# Design review: a minibinder for UPF0146 protein IPdc08_01798

The target was the archaeal UPF0146 protein IPdc08_01798, and the binder was a helical minibinder of 78 residues.

Target sequence: MQEILEYILKNYSSASKIVEVGVGNHTEVLTKLKEKIDGEVTGVDIKDLKGIDRDDIFNPKLEIYRRAELIYAIRPEPELYPALKKIARYVKADLIIRPFSGDCCLDIEGLKLVNYGREFFYIMKG

Starting binder: MSYAELVERLRRLFGELEMPEEIREAQELILELMKRPSRKLYRMGVFYYQLIKRLKREGKPEKIAFAIRHFAGRLAAQ

Predicted starting complex, target first:
């Protein structure tokens, strides 16, 4: 089981709304969260994918994110980080990014690197 | 800001840095690979430009070197 799934279940199990950005073809965390969290759990991607809302985080449909308590992204390319930070700040959501292993040393403004299990996450509180 | 302006800002920023030879080689590779514009390269360039500019202001040369290698590596993998 991925550490990010465990972290979210531990800290956000009572959240009314959670959004994953950039789901792609890797739906495992999203599916498990939908099964275990009573609130609304949705995924978005710039591609039109089954069961996933289509959205461009650089030109977001704000209604998708409004009232989210958590926005998370799994291995987004680092150039997406500013857009993720922007939308999370706007809607006052917490942000979690699980970076590519090579991206964890980039020293990103406003994101704290947090150790959990064998992984690191960038976290920004809303 | 245009793509050409972004590349010129990157070139100027790189010229203001004092980096080891291997990092200067990475800087030259970055500028060579960015000769063919794309939306993806534009977004990558803006991200690394802002990151390195901040790291320079904060006096973090080891982080700057990492960022330059990281940028070059991603461009080479395109």
């Amino acid at each position: 089981m991925q550490e990010i799934l465990e972290y979210i279940l531990k800290n956000y199990s009572s959240a009314s709304k959670i959004v994953e950005v950039g789901v792609g073809n890797h739906t495992e965390v999203l599916t498990k969260l939908k099964e275990k969290i009573d609130g609304e759990v949705t995924g978005v991607d710039i591609k039109d994918l089954k069961g996933i809302d289509r959205d461009d985080i650089f030109n977001p449909k704000l209604e998708i994110y409004r009232r989210a308590e958590l926005i998370y992204a799994i291995r987004p390319e680092p150039e997406l980080y500013p857009a993720l930070k922007k939308i999370a700040r706007y809607v006052k959501a917490d942000l979690i990014i699980r970076p590519f292993s090579g991206d964890c040393c980039l020293d990103i403004e406003g994101l704290k690197l947090v150790n959990y299990g064998r992984e690191f996450f960038y976290i920004m509180k809303g | 800001m245009s793509y050409a302006e972004l590349v010129e800002r990157l070139r100027r920023l790189f010229g203001e840095l004092e980096m080891p030879e291997e990092i200067r080689e990475a800087q030259e590779l970055i500028l060579e690979l960015m000769k063919r514009p794309s939306r993806k390269l534009y977004r990558m360039g803006v991200f690394y430009y802002q990151l390195i500019k901040r790291l320079k202001r904060e006096g973090k040369p080891e982080k700057i070197a990492f960022a330059i290698r990281h940028f070059a590596g991603r461009l080479a993998a395109q």

The target site, mostly loops, combined nonpolar residues (F58, P78, P82, C105, L106, I108) with acidic ones (E77, E79, D103, D107, E109). The binder faced it with helices 3 and 4.

All structures and outcomes here were computed predictions, not laboratory measurements. Each round made three replacements in the baseline, the best design up to that point.

## Round 1

Given F47K, L51M and R54Q, the model expected greatly diminished binding. In the baseline's helix 3, F47 lay against target P78, E79, P82, L106 and I108, L51 touched target L106, and R54 paired with target D107. The variant could not be placed reliably. Putting a charge on a largely nonpolar patch while removing a salt bridge was a plausible cause.

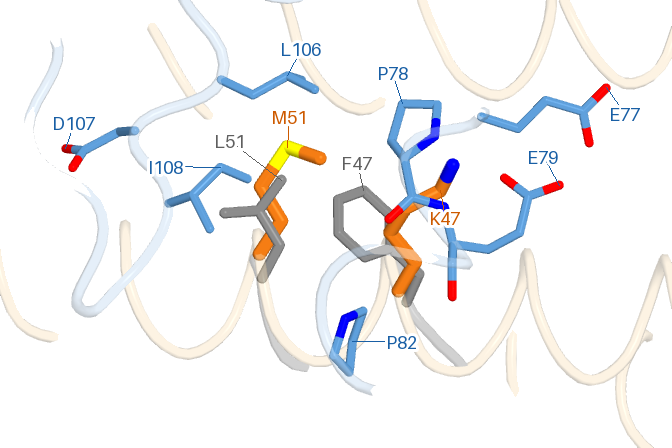
F47K and L51M overlaid on the baseline pose, with old side chains gray, new ones orange, and target residues including P78, P82 and L106 blue. These views use one predicted model apiece and draw its polar contacts as dashes; the text follows the consensus of the predictions, so the two can differ.

## Round 2

L51Q, H70N and G73R were evaluated next, and gave a predicted tighter binder. Q51 exchanged packing on target L106 for hydrogen bonds to the L106 and D107 backbone. In helix 4, N70 kept histidine's contacts with target D103 and L106 and added a bond to the G102 backbone. R73 formed a salt bridge with target D103 where glycine had offered nothing, and binder R74 gained packing on target P78.

The amides probably suited the loop's available backbone groups, although no replacement could be credited alone. All three entered the baseline.

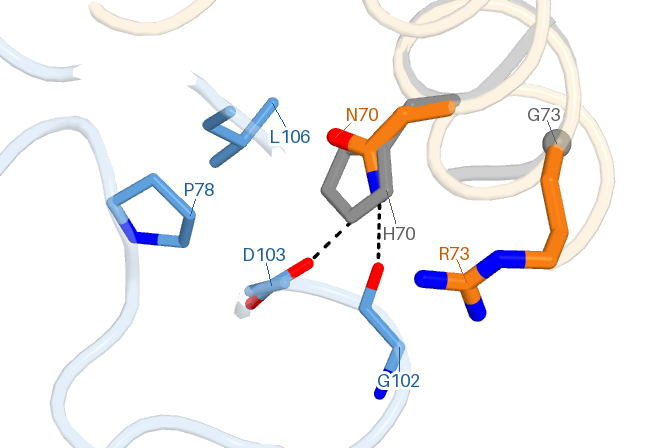
H70N and G73R beside target G102, D103 and L106.

## Round 3

As a result of Q51S, R54W and R74E, much predicted affinity was lost. No dependable complex emerged. Serine was probably too short for glutamine's backbone bonds, and tryptophan could not replace the salt bridge to target D107. Glutamate at 74 likely faced repulsion from target E77 and E79, arginine's former partners.

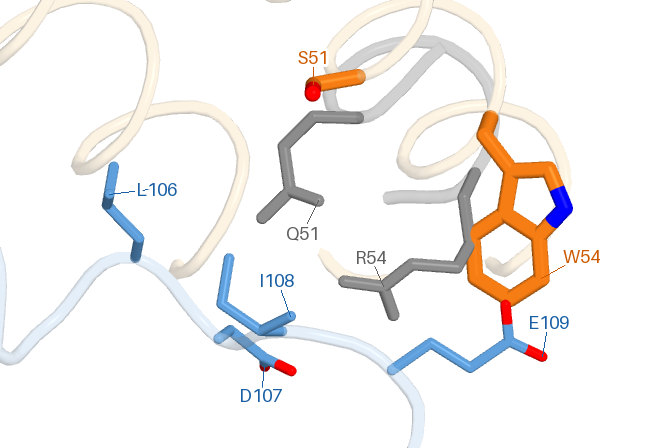
R54W and Q51S overlaid on the baseline pose near target L106 through E109.

## Round 4

In this model, R54N, L55E and K63Y appeared to leave the binder far worse at binding. All three original residues had contacted target D107. The new arrangement was uncertain, but removing two positive charges and adding a negative one around that aspartate was presumably unfavorable.

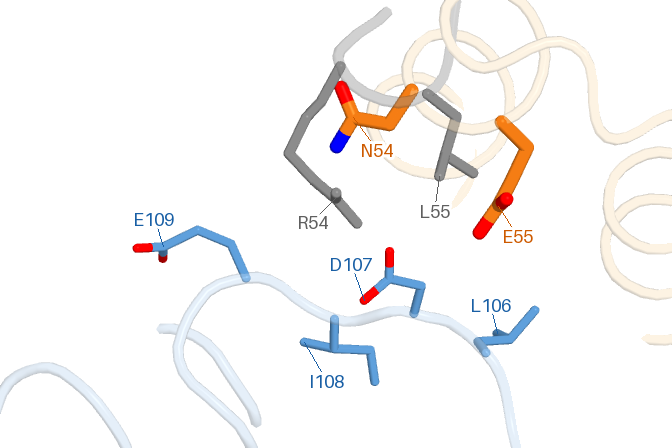
R54N and L55E beside target L106 through E109.

## Round 5

According to the structural model, E21R, A65E and A72H increased binding. Neither position 21 in helix 2 nor positions 65 and 72 in helix 4 touched the target consistently, before or after. Binder R73 traded its salt bridge with target D103 for a hydrogen bond to the G102 backbone, but the contacts did not clearly explain the gain. The three replacements were carried into the baseline.

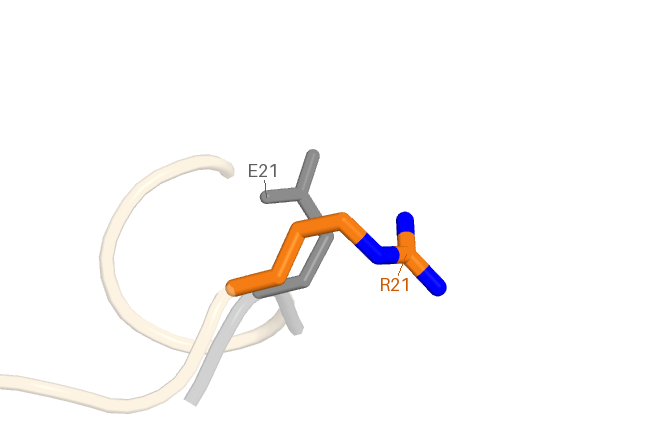
E21R, with no target residue close enough to draw.

## Round 6

Given K40F, F66I and R74Q, expected binding fell sharply. Binder K40 had paired with target E77, R74 with E77 and E79, and F66 had rested on target C105 and L106. The model found no convincing placement, perhaps because the acidic pair had lost both salt-bridge partners.

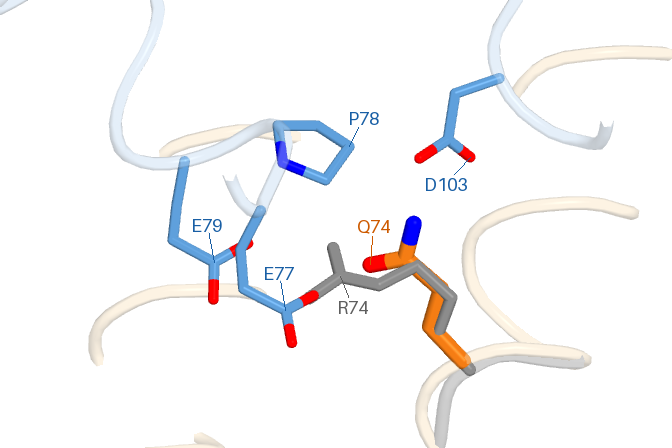
R74Q overlaid on the baseline pose near target E77, P78 and E79.

## Round 7

F47R, N70M and R74N produced a binder predicted to be much looser than the baseline. Its position on the target was unresolved. Arginine probably fitted the target's prolines less well than phenylalanine had, methionine lacked the amide that bonded to target G102 and D103, and asparagine at 74 could form no salt bridges.

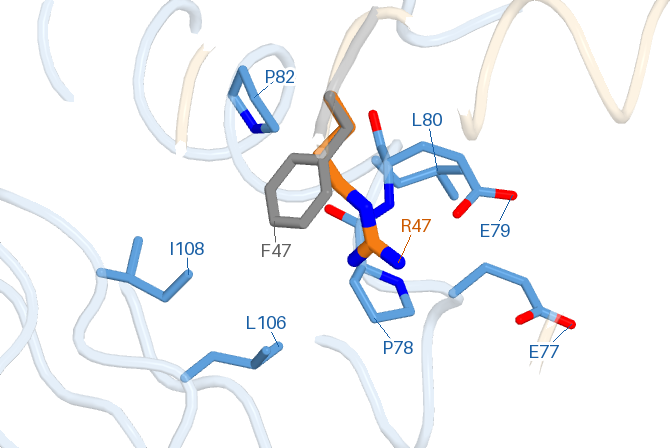
F47R overlaid on the baseline pose near target P78, E79, P82 and I108.

## Round 8

With F47Y, R54Y and R74N, computed affinity dropped steeply. No trustworthy pose was available. Tyrosine added only a hydroxyl to the ring at 47, but the arginines serving target D107, E77 and E79 disappeared at the same time, so tolerance for that hydroxyl remained unknown.

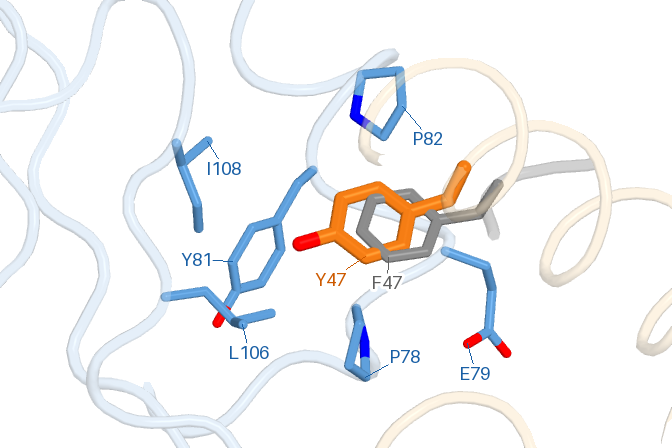
F47Y beside target P78, Y81, P82 and I108.

## Round 9

In this model, Y48I, A67W and N70S appeared to make binding much worse. W67 reached target L106, I108 and the D107 backbone, where alanine had only grazed L106, and binder M44 and K40 gained packing. However, I48 lost tyrosine's faint contacts, S70 lost the bonds to target G102 and D103, and binder Q51 lost its backbone bonds. The bulky tryptophan may have disturbed the fit against the loop, with extra packing failing to compensate.

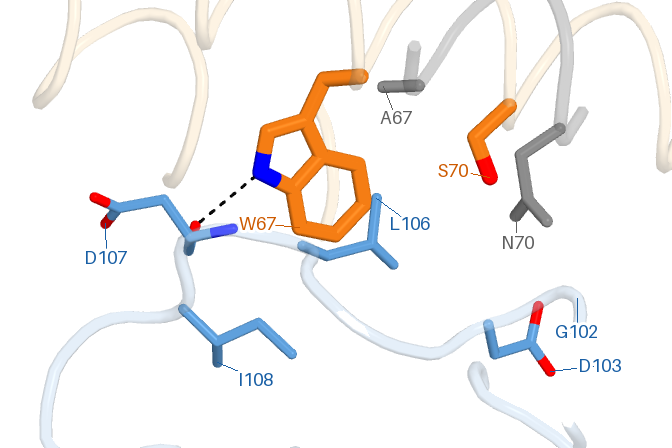
N70S and A67W beside target G102, D103 and L106 through I108.

## Round 10

According to the structural model, Y48W, R54H and F66M greatly decreased binding. W48 gained packing on target P78 and L106. H54 still hydrogen-bonded to target D107 but lacked arginine's salt bridge, and M66 only brushed target C105, leaving L106. Binder K40 also lost its pairing with target E77. These losses apparently outweighed the gains, which included a salt bridge from binder R74 to target D103.

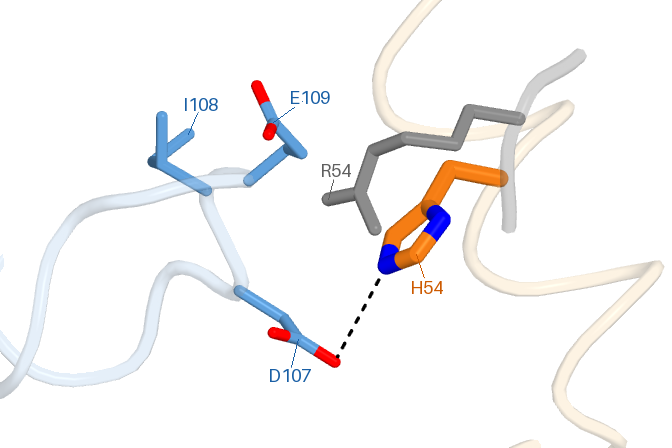
R54H beside target D107, I108 and E109.

## Round 11

Given K40Y, R43L and R74L, the model expected far weaker binding. R43 had lain against target F58 and E79, while K40 and R74 had supplied nearby salt bridges. The variant had no well-defined pose, consistent with a need for positive charge opposite target E77 and E79.

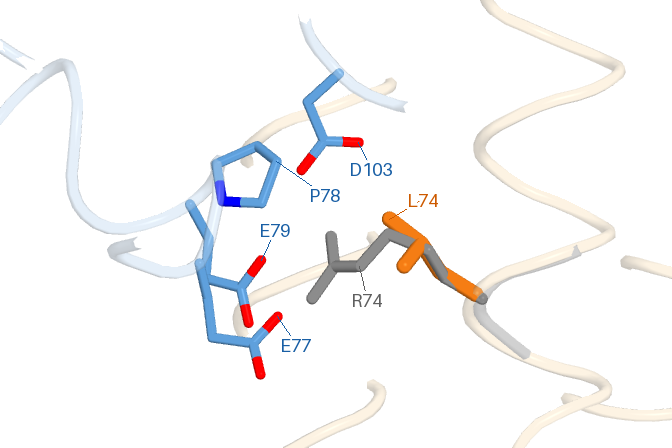
R74L overlaid on the baseline pose near target E77, P78 and E79.

## Round 12

Q51L, K53L and K63A yielded a much looser binder in the prediction. Restoring leucine at 51 removed the bonds to the backbone of target L106 and D107, and A63 scarcely reached D107, which lysine had packed against. Position 53 stayed out of contact. The result supported a role for glutamine at 51, although losing two lysines against an acidic site may also have mattered.

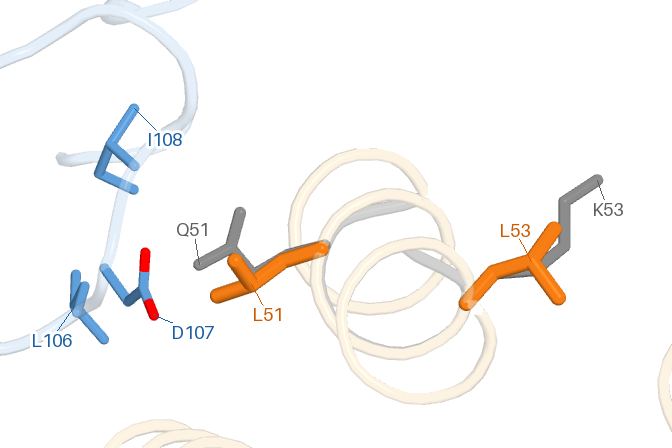
Q51L and K53L with target L106, D107 and I108.

## Round 13

As a result of M1V, I64V and F66K, modelled affinity was greatly reduced. Positions 1 and 64 made no lasting target contact in either design. K66 only skimmed target C105, whereas phenylalanine had covered C105 and L106. Lost nonpolar packing was the likeliest cause, and it was not offset by new salt bridges from binder K63 and R73 to target D107 and D103, respectively.

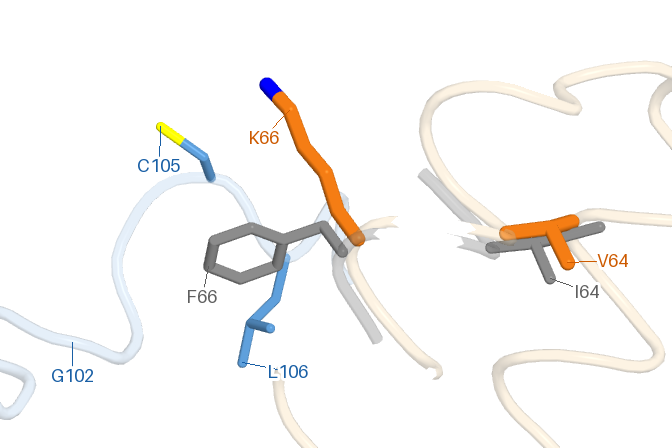
F66K and I64V with target G102, C105 and L106.

## Round 14

In this model, F47Q, K63Y and R74Y left the binder far less able to bind. The new contacts could not be established. Glutamine probably could not reproduce phenylalanine's broad contact with target P78, P82 and I108, and the tyrosines removed positive charge near target D107, E77 and E79.

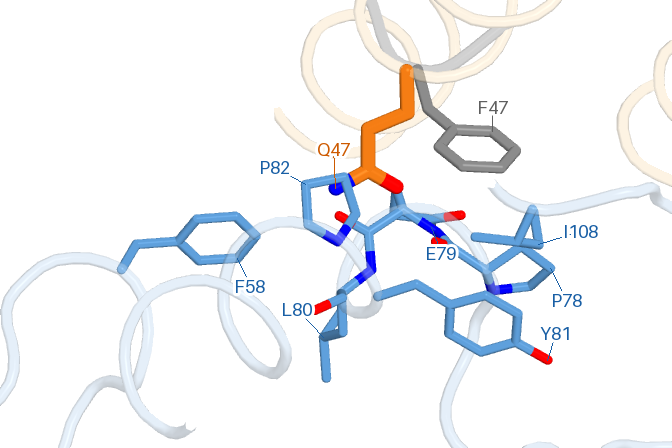
F47Q overlaid on the baseline pose near target P78, P82 and I108.

## Round 15

According to the structural model, P20S, Q51E and N70H decreased binding. Loop position 20 remained out of contact. E51 gave up the bonds to the backbone of target L106 and D107, instead pairing with target K85, touching I108 and bonding to the E109 backbone. H70 kept asparagine's contacts. Position 51 therefore seemed the likelier cause, since glutamate's side chain cannot donate hydrogen bonds as glutamine's does.

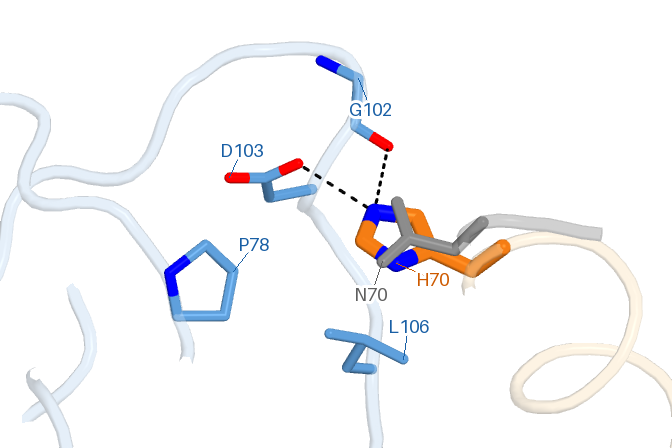
N70H beside target G102, D103 and L106.

## Round 16

Given K40S, L55H and K60R, the model expected greatly diminished binding. H55 preserved the packing on target D107, and R60, in a binder loop, preserved the salt bridge to it. S40 lost the pairing with target E77, while binder R73 switched from target G102 back to D103. The missing lysine at 40 was a plausible but unisolated cause.

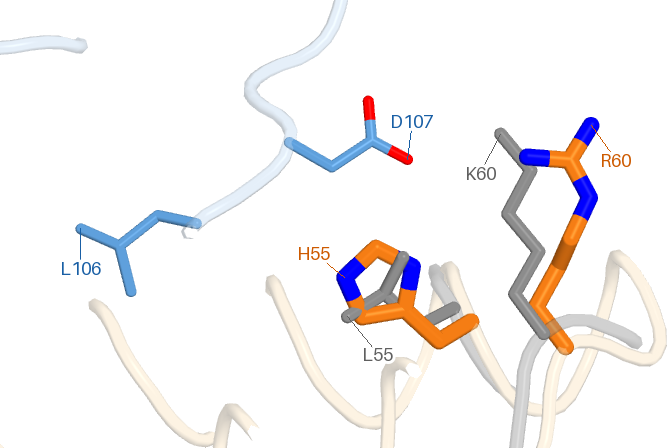
L55H and K60R beside target L106 and D107.

## What the target wants from a binder

The best design came from round 5 and carried E21R, L51Q, A65E, H70N, A72H and G73R. It was predicted to bind far better than the start, with a confidently modelled interface.

Final binder: MSYAELVERLRRLFGELEMPREIREAQELILELMKRPSRKLYRMGVFYYQQIKRLKREGKPEKIEFAIRNFHRRLAAQ

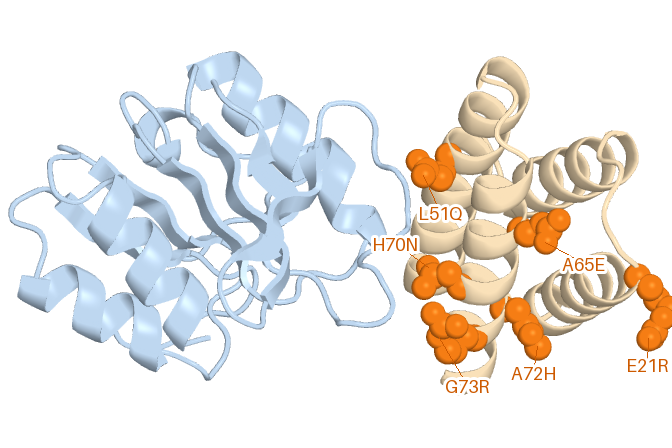
The final complex, with the target pale blue, the binder pale orange, and side chains differing from the start as orange spheres.

Because replacements always came in groups, preferences at single positions remained inferences. The predictions favored phenylalanine at binder 47, against target P78, P82 and I108, and at binder 66, against target C105 and L106. Around these they favored long, positive side chains: binder K40, R43 and R74 facing target E77 and E79, and binder R54, K60 and K63 surrounding target D107.

Along the target loop from G102 to D107, they favored hydrogen-bond donors: glutamine at binder 51, arginine at 73, and asparagine at 70, where histidine could make similar bonds.

They disfavored combinations that removed binder R54 or R74, placed polar or charged residues at 47 or 66, added acids opposite the target's acids, or gained bulky packing at the expense of backbone hydrogen bonds.